# Mutating a minibinder against pseudoazurin

The target is pseudoazurin from Alphaproteobacteria.

Target sequence: MIRTLTTSVALATLLAGAAFAETFEVQMLNKGSDGERMVFEPAFIQAAPGDTIKFIASDKGHNAETAKGMLPDGAEPFKGKINEEIEVTLDTEGVYGVICKPHYAMGMVMTIAVGDVEIPEDFLEGRVPKKAKARFTAQLENF

Starting minibinder: QEELEEAIEEFIFDVEDMIDNVREMIKEDGGDKKQIRNVVDQNLEALKEELEELIELLEEEEEEQ

Predicted starting complex, target first:
Amino acid sequence: MIRTLTTSVALATLLAGAAFAETFEVQMLNKGSDGERMVFEPAFIQAAPGDTIKFIASDKGHNAETAKGMLPDGAEPFKGKINEEIEVTLDTEGVYGVICKPHYAMGMVMTIAVGDVEIPEDFLEGRVPKKAKARFTAQLENF
Amino acid sequence: QEELEEAIEEFIFDVEDMIDNVREMIKEDGGDKKQIRNVVDQNLEALKEELEELIELLEEEEEEQ
Repeated sequence: MIRTLTTSVALATLLAGAAFAETFEVQMLNKGSDGERMVFEPAFIQAAPGDTIKFIASDKGHNAETAKGMLPDGAEPFKGKINEEIEVTLDTEGVYGVICKPHYAMGMVMTIAVGDVEIPEDFLEGRVPKKAKARFTAQLENF
Repeated sequence: QEELEEAIEEFIFDVEDMIDNVREMIKEDGGDKKQIRNVVDQNLEALKEELEELIELLEEEEEEQ
């Protein structure tokens, strides 16, 4: 019993440390596992403040950047160059729309929720290409 | 028909947005011709698919008359 308690305390300490920040990897792909063209995988991430998103240039010709008007107030926008693998740490709670700029019209978009948040009512009311709007809409069903 | 007119305006908006996005990529990327060609070709194919959907809508309205 005493040895079991000591092991449990050590594991709890490790888990508590790991729960402070996570890194999520997102692939930028010409073709996703579901057969869709020009995608981020995963297309939806539930993160916590302080988590990091790493964008992997799995295929050439893509970047990752925040869509205009699709980030929480006070959050800093980010914009990678084409083929650049960026790492972004997200501290501000809210919903982030992330796009590949050259393929935005083809629907290359993803959504990141930071914290336990609700979708802003006007999230999709800006100028959003038809296919991108459809993909965002599907991603927002995760809320 | 209003549904057809809305589809036409959506198509025009998507064409304009695609042009703007490709223009920005060219400005930022510094003229990598092979990459520019591939991205432009991919976007043109997507526009063609959208146009085919618009044409199908137009053909459906002609059959109903």

Every structure and effect on binding described here is computed, and none is measured in an experiment.

## Round 1: E10K and E24D

With E10K and E24D, the binder is predicted to hold more loosely than the starting design, our first template. Both positions lie on the binder's first helix, where Glu10 grazes the target's Lys130 and Glu24 grazes its Lys101. The variant has no reliable pose to inspect, but placing a lysine beside another lysine plausibly causes repulsion. Neither mutation is kept.

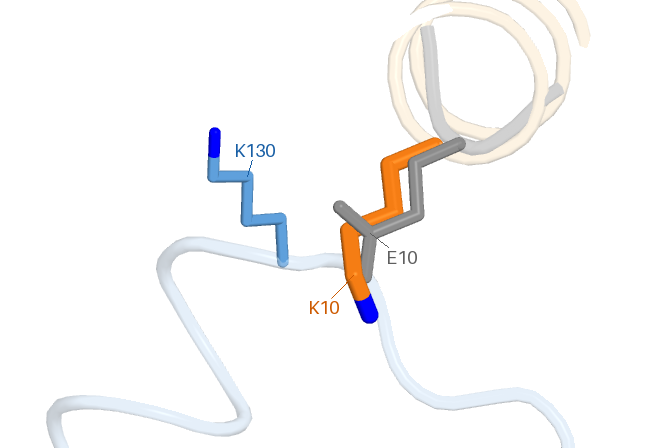
E10K near the target's Lys130, overlaid on the earlier pose, with the old side chain gray, the new one orange and target residues blue. Dashes in these pictures mark polar contacts in a single prediction; only those that persist from model to model count as bonds in the text.

## Round 2: M18E and N21W

The predicted effect of M18E and N21W is unfavorable. In the template's first helix, Met18 has no consistent partner, while Asn21 rests against the target's Lys101. The variant cannot be placed with confidence. Tryptophan may be too large for position 21, although the new charge at 18 could also be responsible.

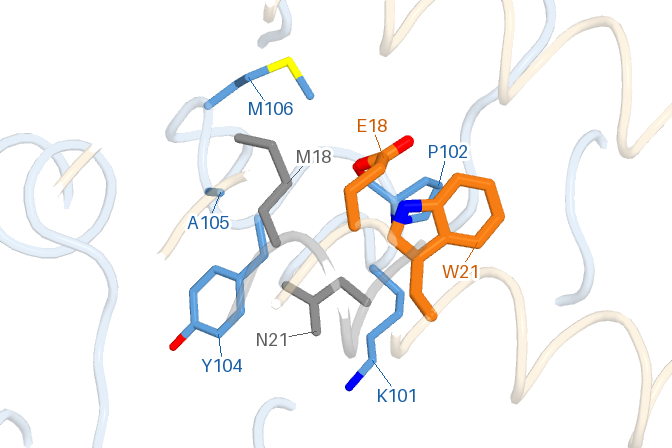
N21W and M18E with the target's Lys101, Pro102, Tyr104, Ala105 and Met106.

## Round 3: N21A and D29Q

As a result of N21A and D29Q, predicted affinity is neither gained nor lost. Ala21 keeps the contact with the target's Lys101 and adds Pro102, while Gln29, in the binder's loop, reaches the target's Ile82. The binder's Asp17 also picks up a salt bridge to Arg127. A small side chain seems sufficient at 21, but the template stays as it is.

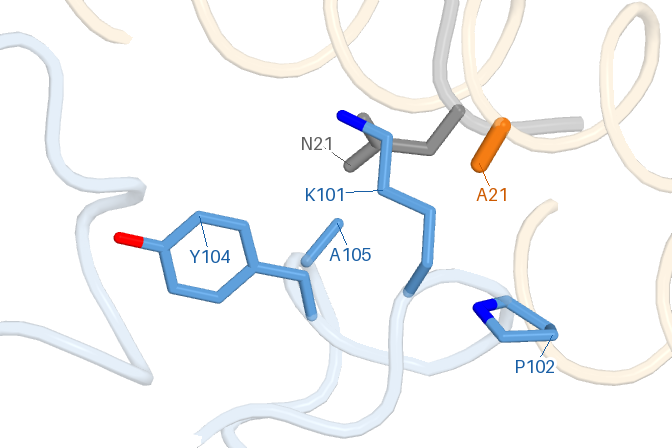
N21A beside the target's Lys101, Pro102, Tyr104 and Ala105.

## Round 4: M25S, E28Q and E49G

For the M25S, E28Q and E49G variant, predicted binding weakens. The template's Met25 lies against the target's Ile82, its Glu28 pairs with Lys79, and its Glu49, on the second helix, pairs with Arg37. No dependable pose emerges. Removing a greasy side chain and two charges could explain that, as could glycine's tendency to loosen a helix.

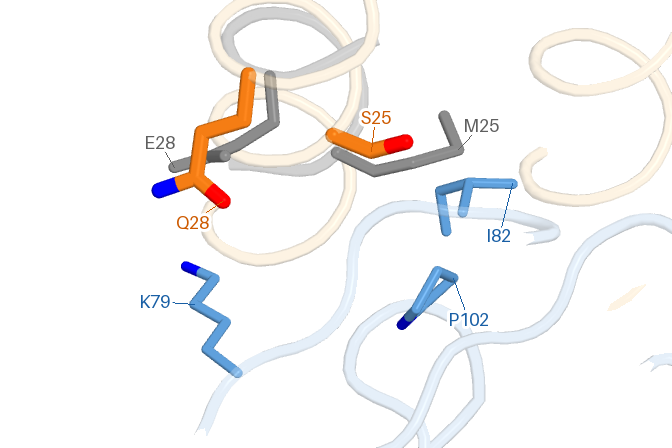
E28Q and M25S near the target's Lys79, Ile82 and Pro102.

## Round 5: D14Q and D17F

Once D14Q and D17F are in the sequence, affinity is expected to stay about the same. On the first helix, Gln14 loses the aspartate's contact with the target's Pro129 and its hydrogen bond to the Lys130 backbone, which the binder's Glu10 now bonds instead. Phe17 retains Pro129 and adds the target's Tyr104. Gains and losses may cancel, and the template is unchanged.

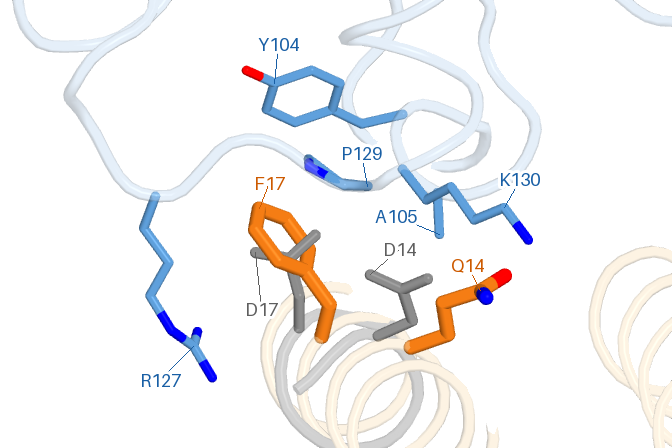
D17F and D14Q with the target's Tyr104, Ala105, Arg127, Pro129 and Lys130.

## Round 6: Q35H and N43F

Q35H and N43F, both on the second helix, give a binder that is likely looser in the model. The template's Gln35 only brushes the target, but its Asn43 hydrogen-bonds to the backbone of the target's Pro102 and touches Met106. The variant's pose is uncertain. Phenylalanine cannot make that bond and may crowd the site, though His35 could contribute too.

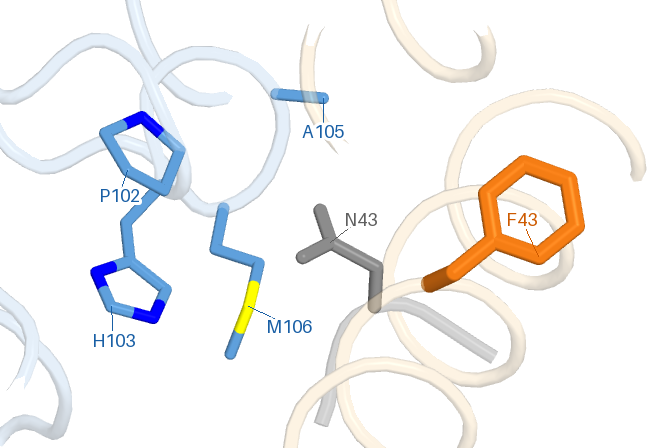
N43F beside the target's Pro102, His103, Ala105 and Met106.

## Round 7: M18R and V39S

The computed effect of M18R and V39S on binding is unfavorable, and again no trustworthy pose results. Val39, on the binder's second helix, normally sits against the target's Pro102, a nonpolar ring that serine probably suits less well. However, both variants with a charge at binder position 18 have now fared worse, so the blame cannot be assigned.

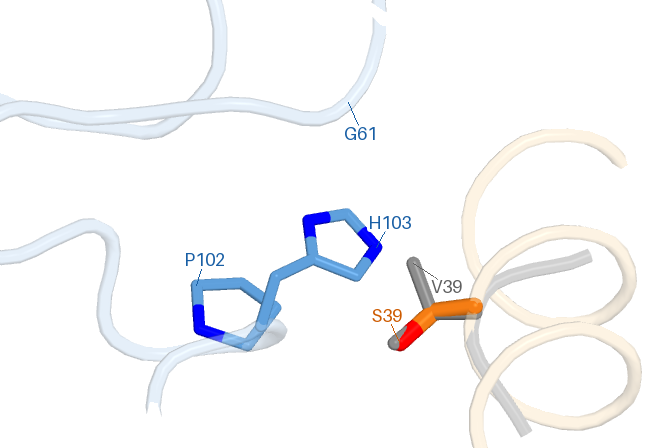
V39S near the target's Gly61, Pro102 and His103.

## Round 8: E9D and D17V

E9D and D17V bring a large gain in predicted affinity. On the first helix, Glu9 had no regular partner, whereas Asp9 forms a salt bridge with the target's Arg127, and the binder's Glu16 gives up its own. Val17 touches the target's Tyr104 as well as Pro129.

Replacing a charge with a compact nonpolar group probably suits those two rings. Still, Phe17 reached the same pair without an overall gain, and neither new mutation is tested alone. Both enter the template.

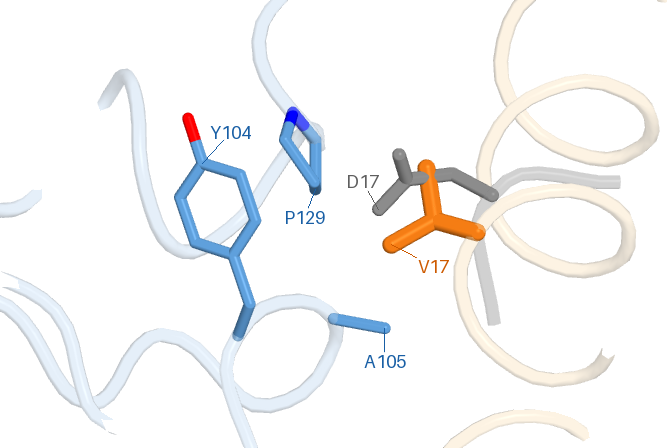
D17V with the target's Tyr104, Ala105 and Pro129.

## Round 9: D14N, E28D and E49Q

For the D14N, E28D and E49Q variant, the modelled strength of binding shrinks. Asn14 loses the hydrogen bond to the backbone of the target's Lys130, and Gln49 loses the salt bridge to Arg37. Asp28 still pairs with the target's Lys79, but the binder's Glu24 drops its bridges to Lys79 and Lys101. Weaker charge pairing is a reasonable explanation, and the template is retained.

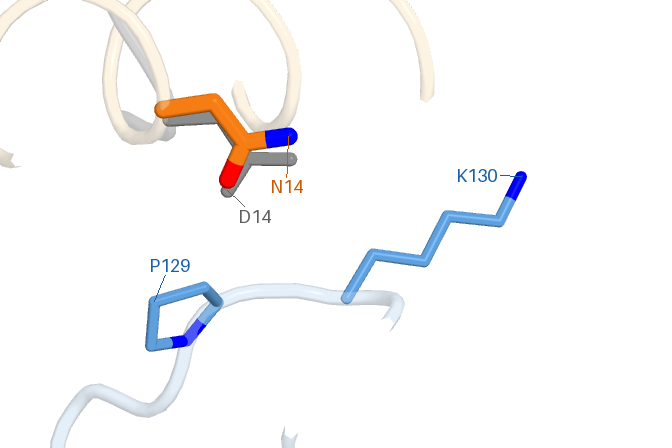
D14N next to the target's Pro129 and Lys130.

## Round 10: F13Y and N21A

With F13Y and N21A in place, predicted affinity is higher. Tyr13, on the first helix, keeps the phenylalanine's contacts with the target's Arg127, Val128 and Pro129 and adds a hydrogen bond to the Arg127 backbone. Ala21 gives up a hydrogen bond to the backbone of the target's Lys101 but gains Pro102, as does the binder's Met25.

N21A was part of a neutral pair in round 3, which hints that the tyrosine's hydroxyl matters, although that was a different template. Both mutations are carried forward.

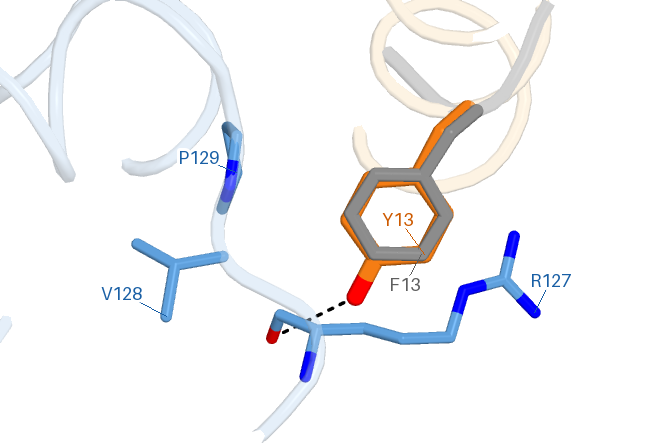
F13Y along the target's Arg127, Val128 and Pro129.

## Round 11: E24D and D29Q

The E24D and D29Q binder is predicted to be on par with the template. The shorter Asp24 keeps the salt bridge to the target's Lys79, only touches Lys101, and remains near the like-charged Glu65. Binder residue 29 contacts the target's Ile82 either way. Neither mutation is adopted, but this tolerance suggests that E10K was the larger problem in round 1.

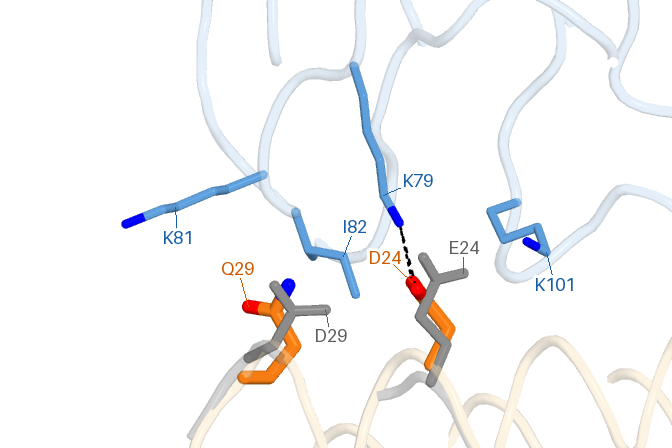
E24D and D29Q with the target's Lys79, Lys81, Ile82 and Lys101.

## Round 12: D29Q and A46F

Together, D29Q and A46F are neutral for predicted binding. Gln29 again touches the target's Ile82. On the second helix, Ala46 reached only the target's Met106, while Phe46 also covers Ala105 and Lys131. Perhaps losses elsewhere offset that: the binder's Asp14 leaves Pro129, its Gln42 leaves Met106, and its Glu53 no longer pairs with Lys130. The template stands.

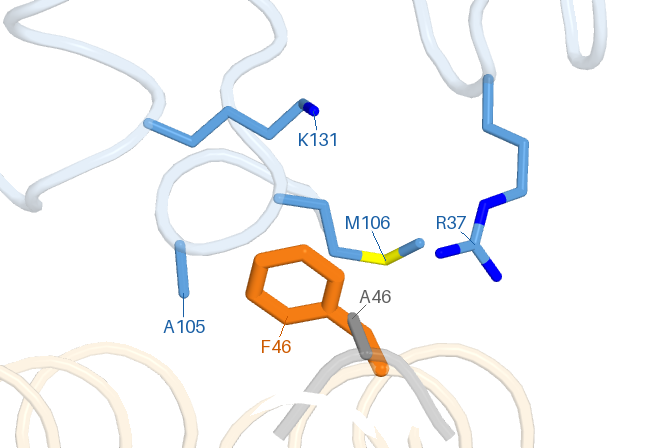
A46F among the target's Arg37, Ala105, Met106 and Lys131.

## Round 13: D14W, V17I and A21K

As a result of D14W, V17I and A21K, much of the predicted affinity is lost. In the template, Asp14 bonds to the backbone of the target's Lys130, Val17 nestles against Tyr104, Ala105 and Pro129, and Ala21 meets Lys101 and Pro102. The variant has no convincing pose. Three larger side chains on one helix face may crowd the target, and the binder's Lys21 could repel Lys101.

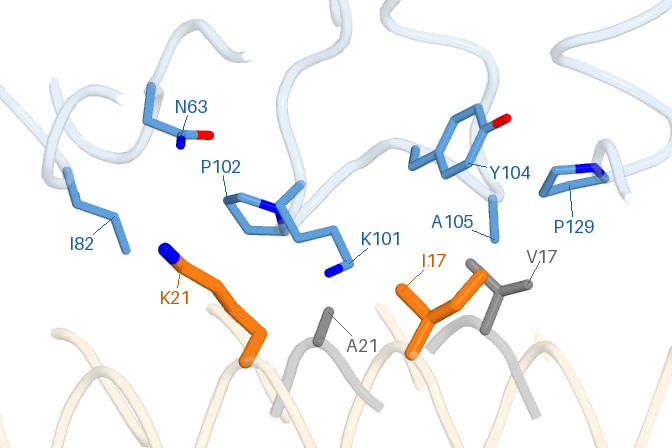
A21K and V17I with target residues including Lys101, Pro102, Tyr104 and Pro129.

## Round 14: E24W and N43T

For the E24W and N43T variant, predicted binding holds roughly steady. Trp24 trades two salt bridges for contacts across the target's Lys79, Ile82, Lys101 and Pro102, and removes the like charge near Glu65. Thr43 loses the hydrogen bond to the target's Pro102 and only skims Met106. The broad ring may compensate for the missing polar interactions. Neither mutation is kept.

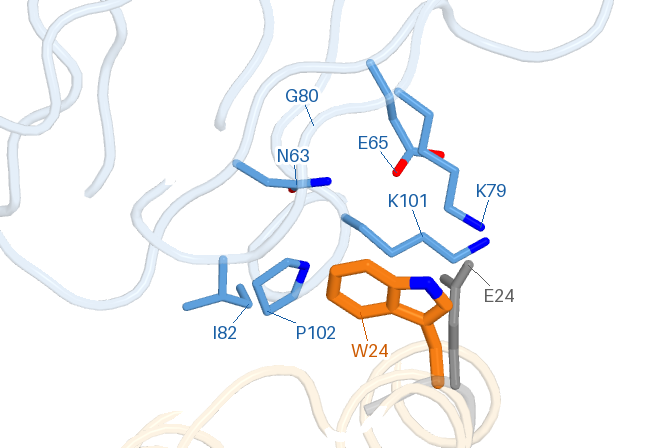
E24W with target residues including Glu65, Lys79, Ile82, Lys101 and Pro102.

## Round 15: E10K, D14L and E50L

Once E10K, D14L and E50L are introduced, expected affinity is far lower. The pose shifts, with the binder's Lys10 moving from the target's Lys130 to Arg127. Leu14 still touches Pro129 but cannot replace the aspartate's hydrogen bond, and Leu50, on the second helix, finds no stable partner.

The binder's Tyr13 loses its hydrogen bond and its contacts with the target's Val128 and Pro129. Stripping acids from beside this positively charged patch probably unseats the helix.

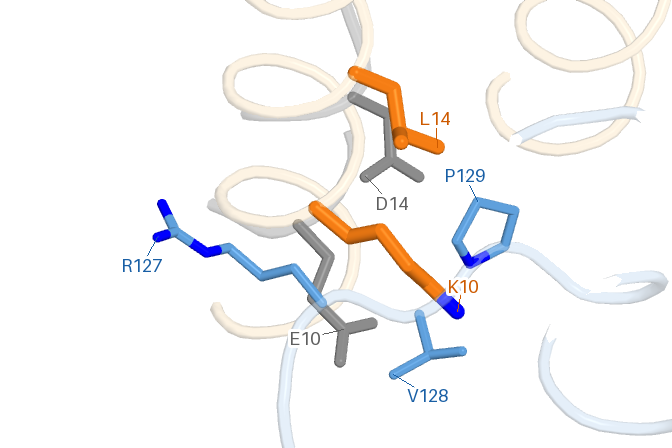
D14L and E10K near the target's Arg127, Val128 and Pro129, with the old binder overlaid on the new pose.

## Round 16: E24Y and E50Q

E24Y and E50Q are predicted to loosen the binder. Tyr24 hydrogen-bonds to the target's Asn63 and touches Lys79, Ile82 and Lys101, but both salt bridges disappear. Gln50 loses a faint contact with the target's Lys130. Losing two acids may matter, yet tryptophan at 24 was tolerated, so the contacts do not fully explain the result.

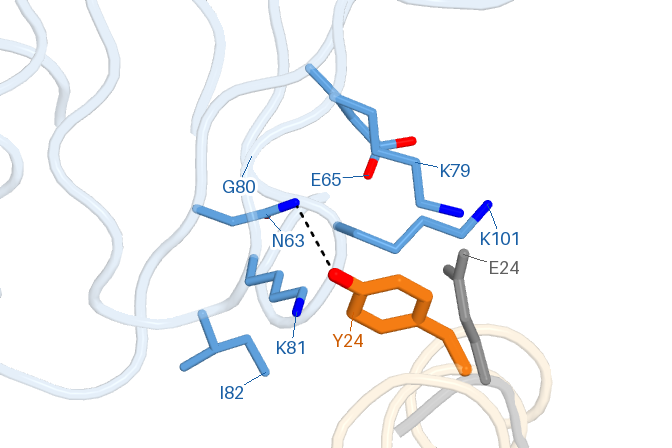
E24Y with target residues including Asn63, Lys79, Ile82 and Lys101.

## Round 17: E10D, M18V and A46F

The predicted effect of E10D, M18V and A46F is favorable. Asp10 stays against the target's Lys130, and Val18, like methionine, just grazes Ala105. Phe46 again spreads over Ala105, Met106 and Lys131, while the binder's Asp14 loses its contacts with Pro129 and Lys130.

Because A46F gave no gain alongside D29Q, the improvement may depend on the other two mutations, whose contacts reveal no clear reason. All three join the template.

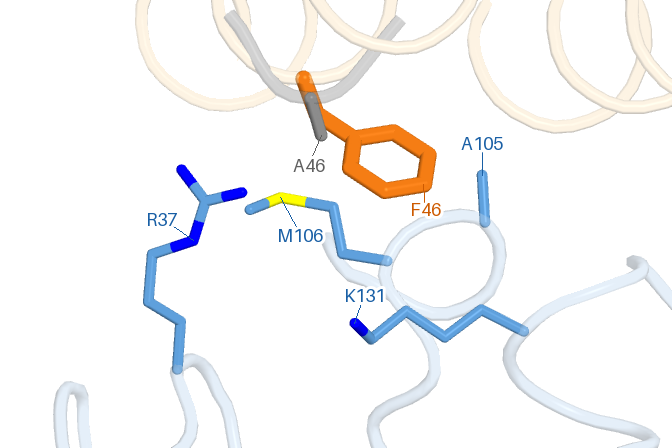
A46F beside the target's Arg37, Ala105, Met106 and Lys131.

## Round 18: N43T and F46M

As a result of N43T and F46M, predicted affinity falls. Thr43 touches the target's Met106 but loses the hydrogen bond to the Pro102 backbone. Met46 keeps Ala105 and Met106 without reaching Lys131. The binder's Asp14 recovers its contacts, while its Gln35 loses a hydrogen bond to the target's Asn83. The missing ring and hydrogen bonds may each contribute, and neither mutation is kept.

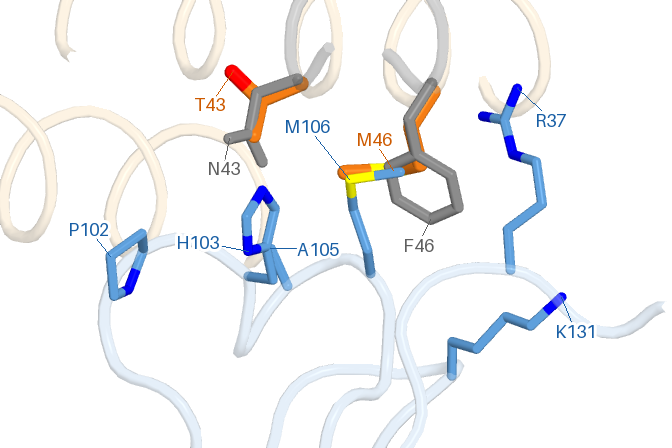
F46M and N43T with the target's Arg37, Pro102, His103, Ala105, Met106 and Lys131.

## The final design

The best design comes from round 17 and is predicted to bind far better than the start, with a confidently modelled interface. It carries E9D, E10D, F13Y, D17V, M18V, N21A and A46F.

Final sequence: QEELEEAIDDFIYDVEVVIDAVREMIKEDGGDKKQIRNVVDQNLEFLKEELEELIELLEEEEEEQ

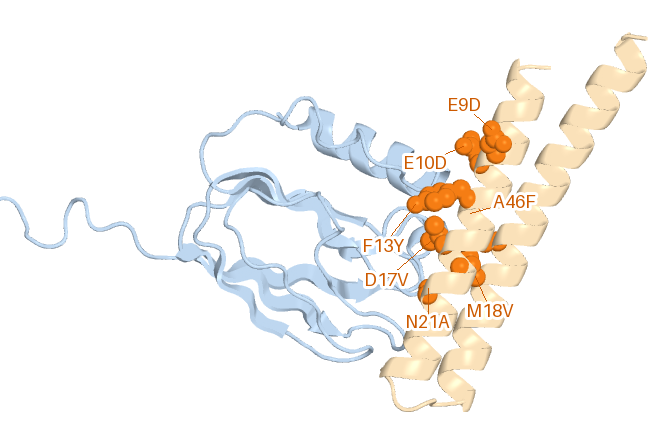
The final complex, with the target pale blue, the binder pale orange and side chains that differ from the start as orange spheres.

## What pseudoazurin wants from a binder

The predictions favor a nonpolar center bordered by acids. On the first helix, that means tyrosine at 13 along the target's Arg127 to Pro129, valine at 17 against Tyr104, Ala105 and Pro129, a small residue at 21, and methionine at 25 against Ile82 and Pro102.

On the second helix, they favor valine at 39 beside the target's Pro102, glutamine at 42 and asparagine at 43 for hydrogen bonds to His103 and Pro102, and phenylalanine at 46 over Ala105, Met106 and Lys131.

Around the edge, the favored binder has aspartates at 9 and 10 near the target's Arg127 and Lys130, with acids at 20, 24, 28 and 49 meeting Lys101, Lys79 and Arg37. Position 24 can also accommodate tryptophan.

The predictions argue against lysine at 10, large hydrophobic residues at 14, charges at 18, bulk at 21, phenylalanine at 43 and removing several acids at once. Because every mutation was tested in combination, these preferences are inferences from groups of changes.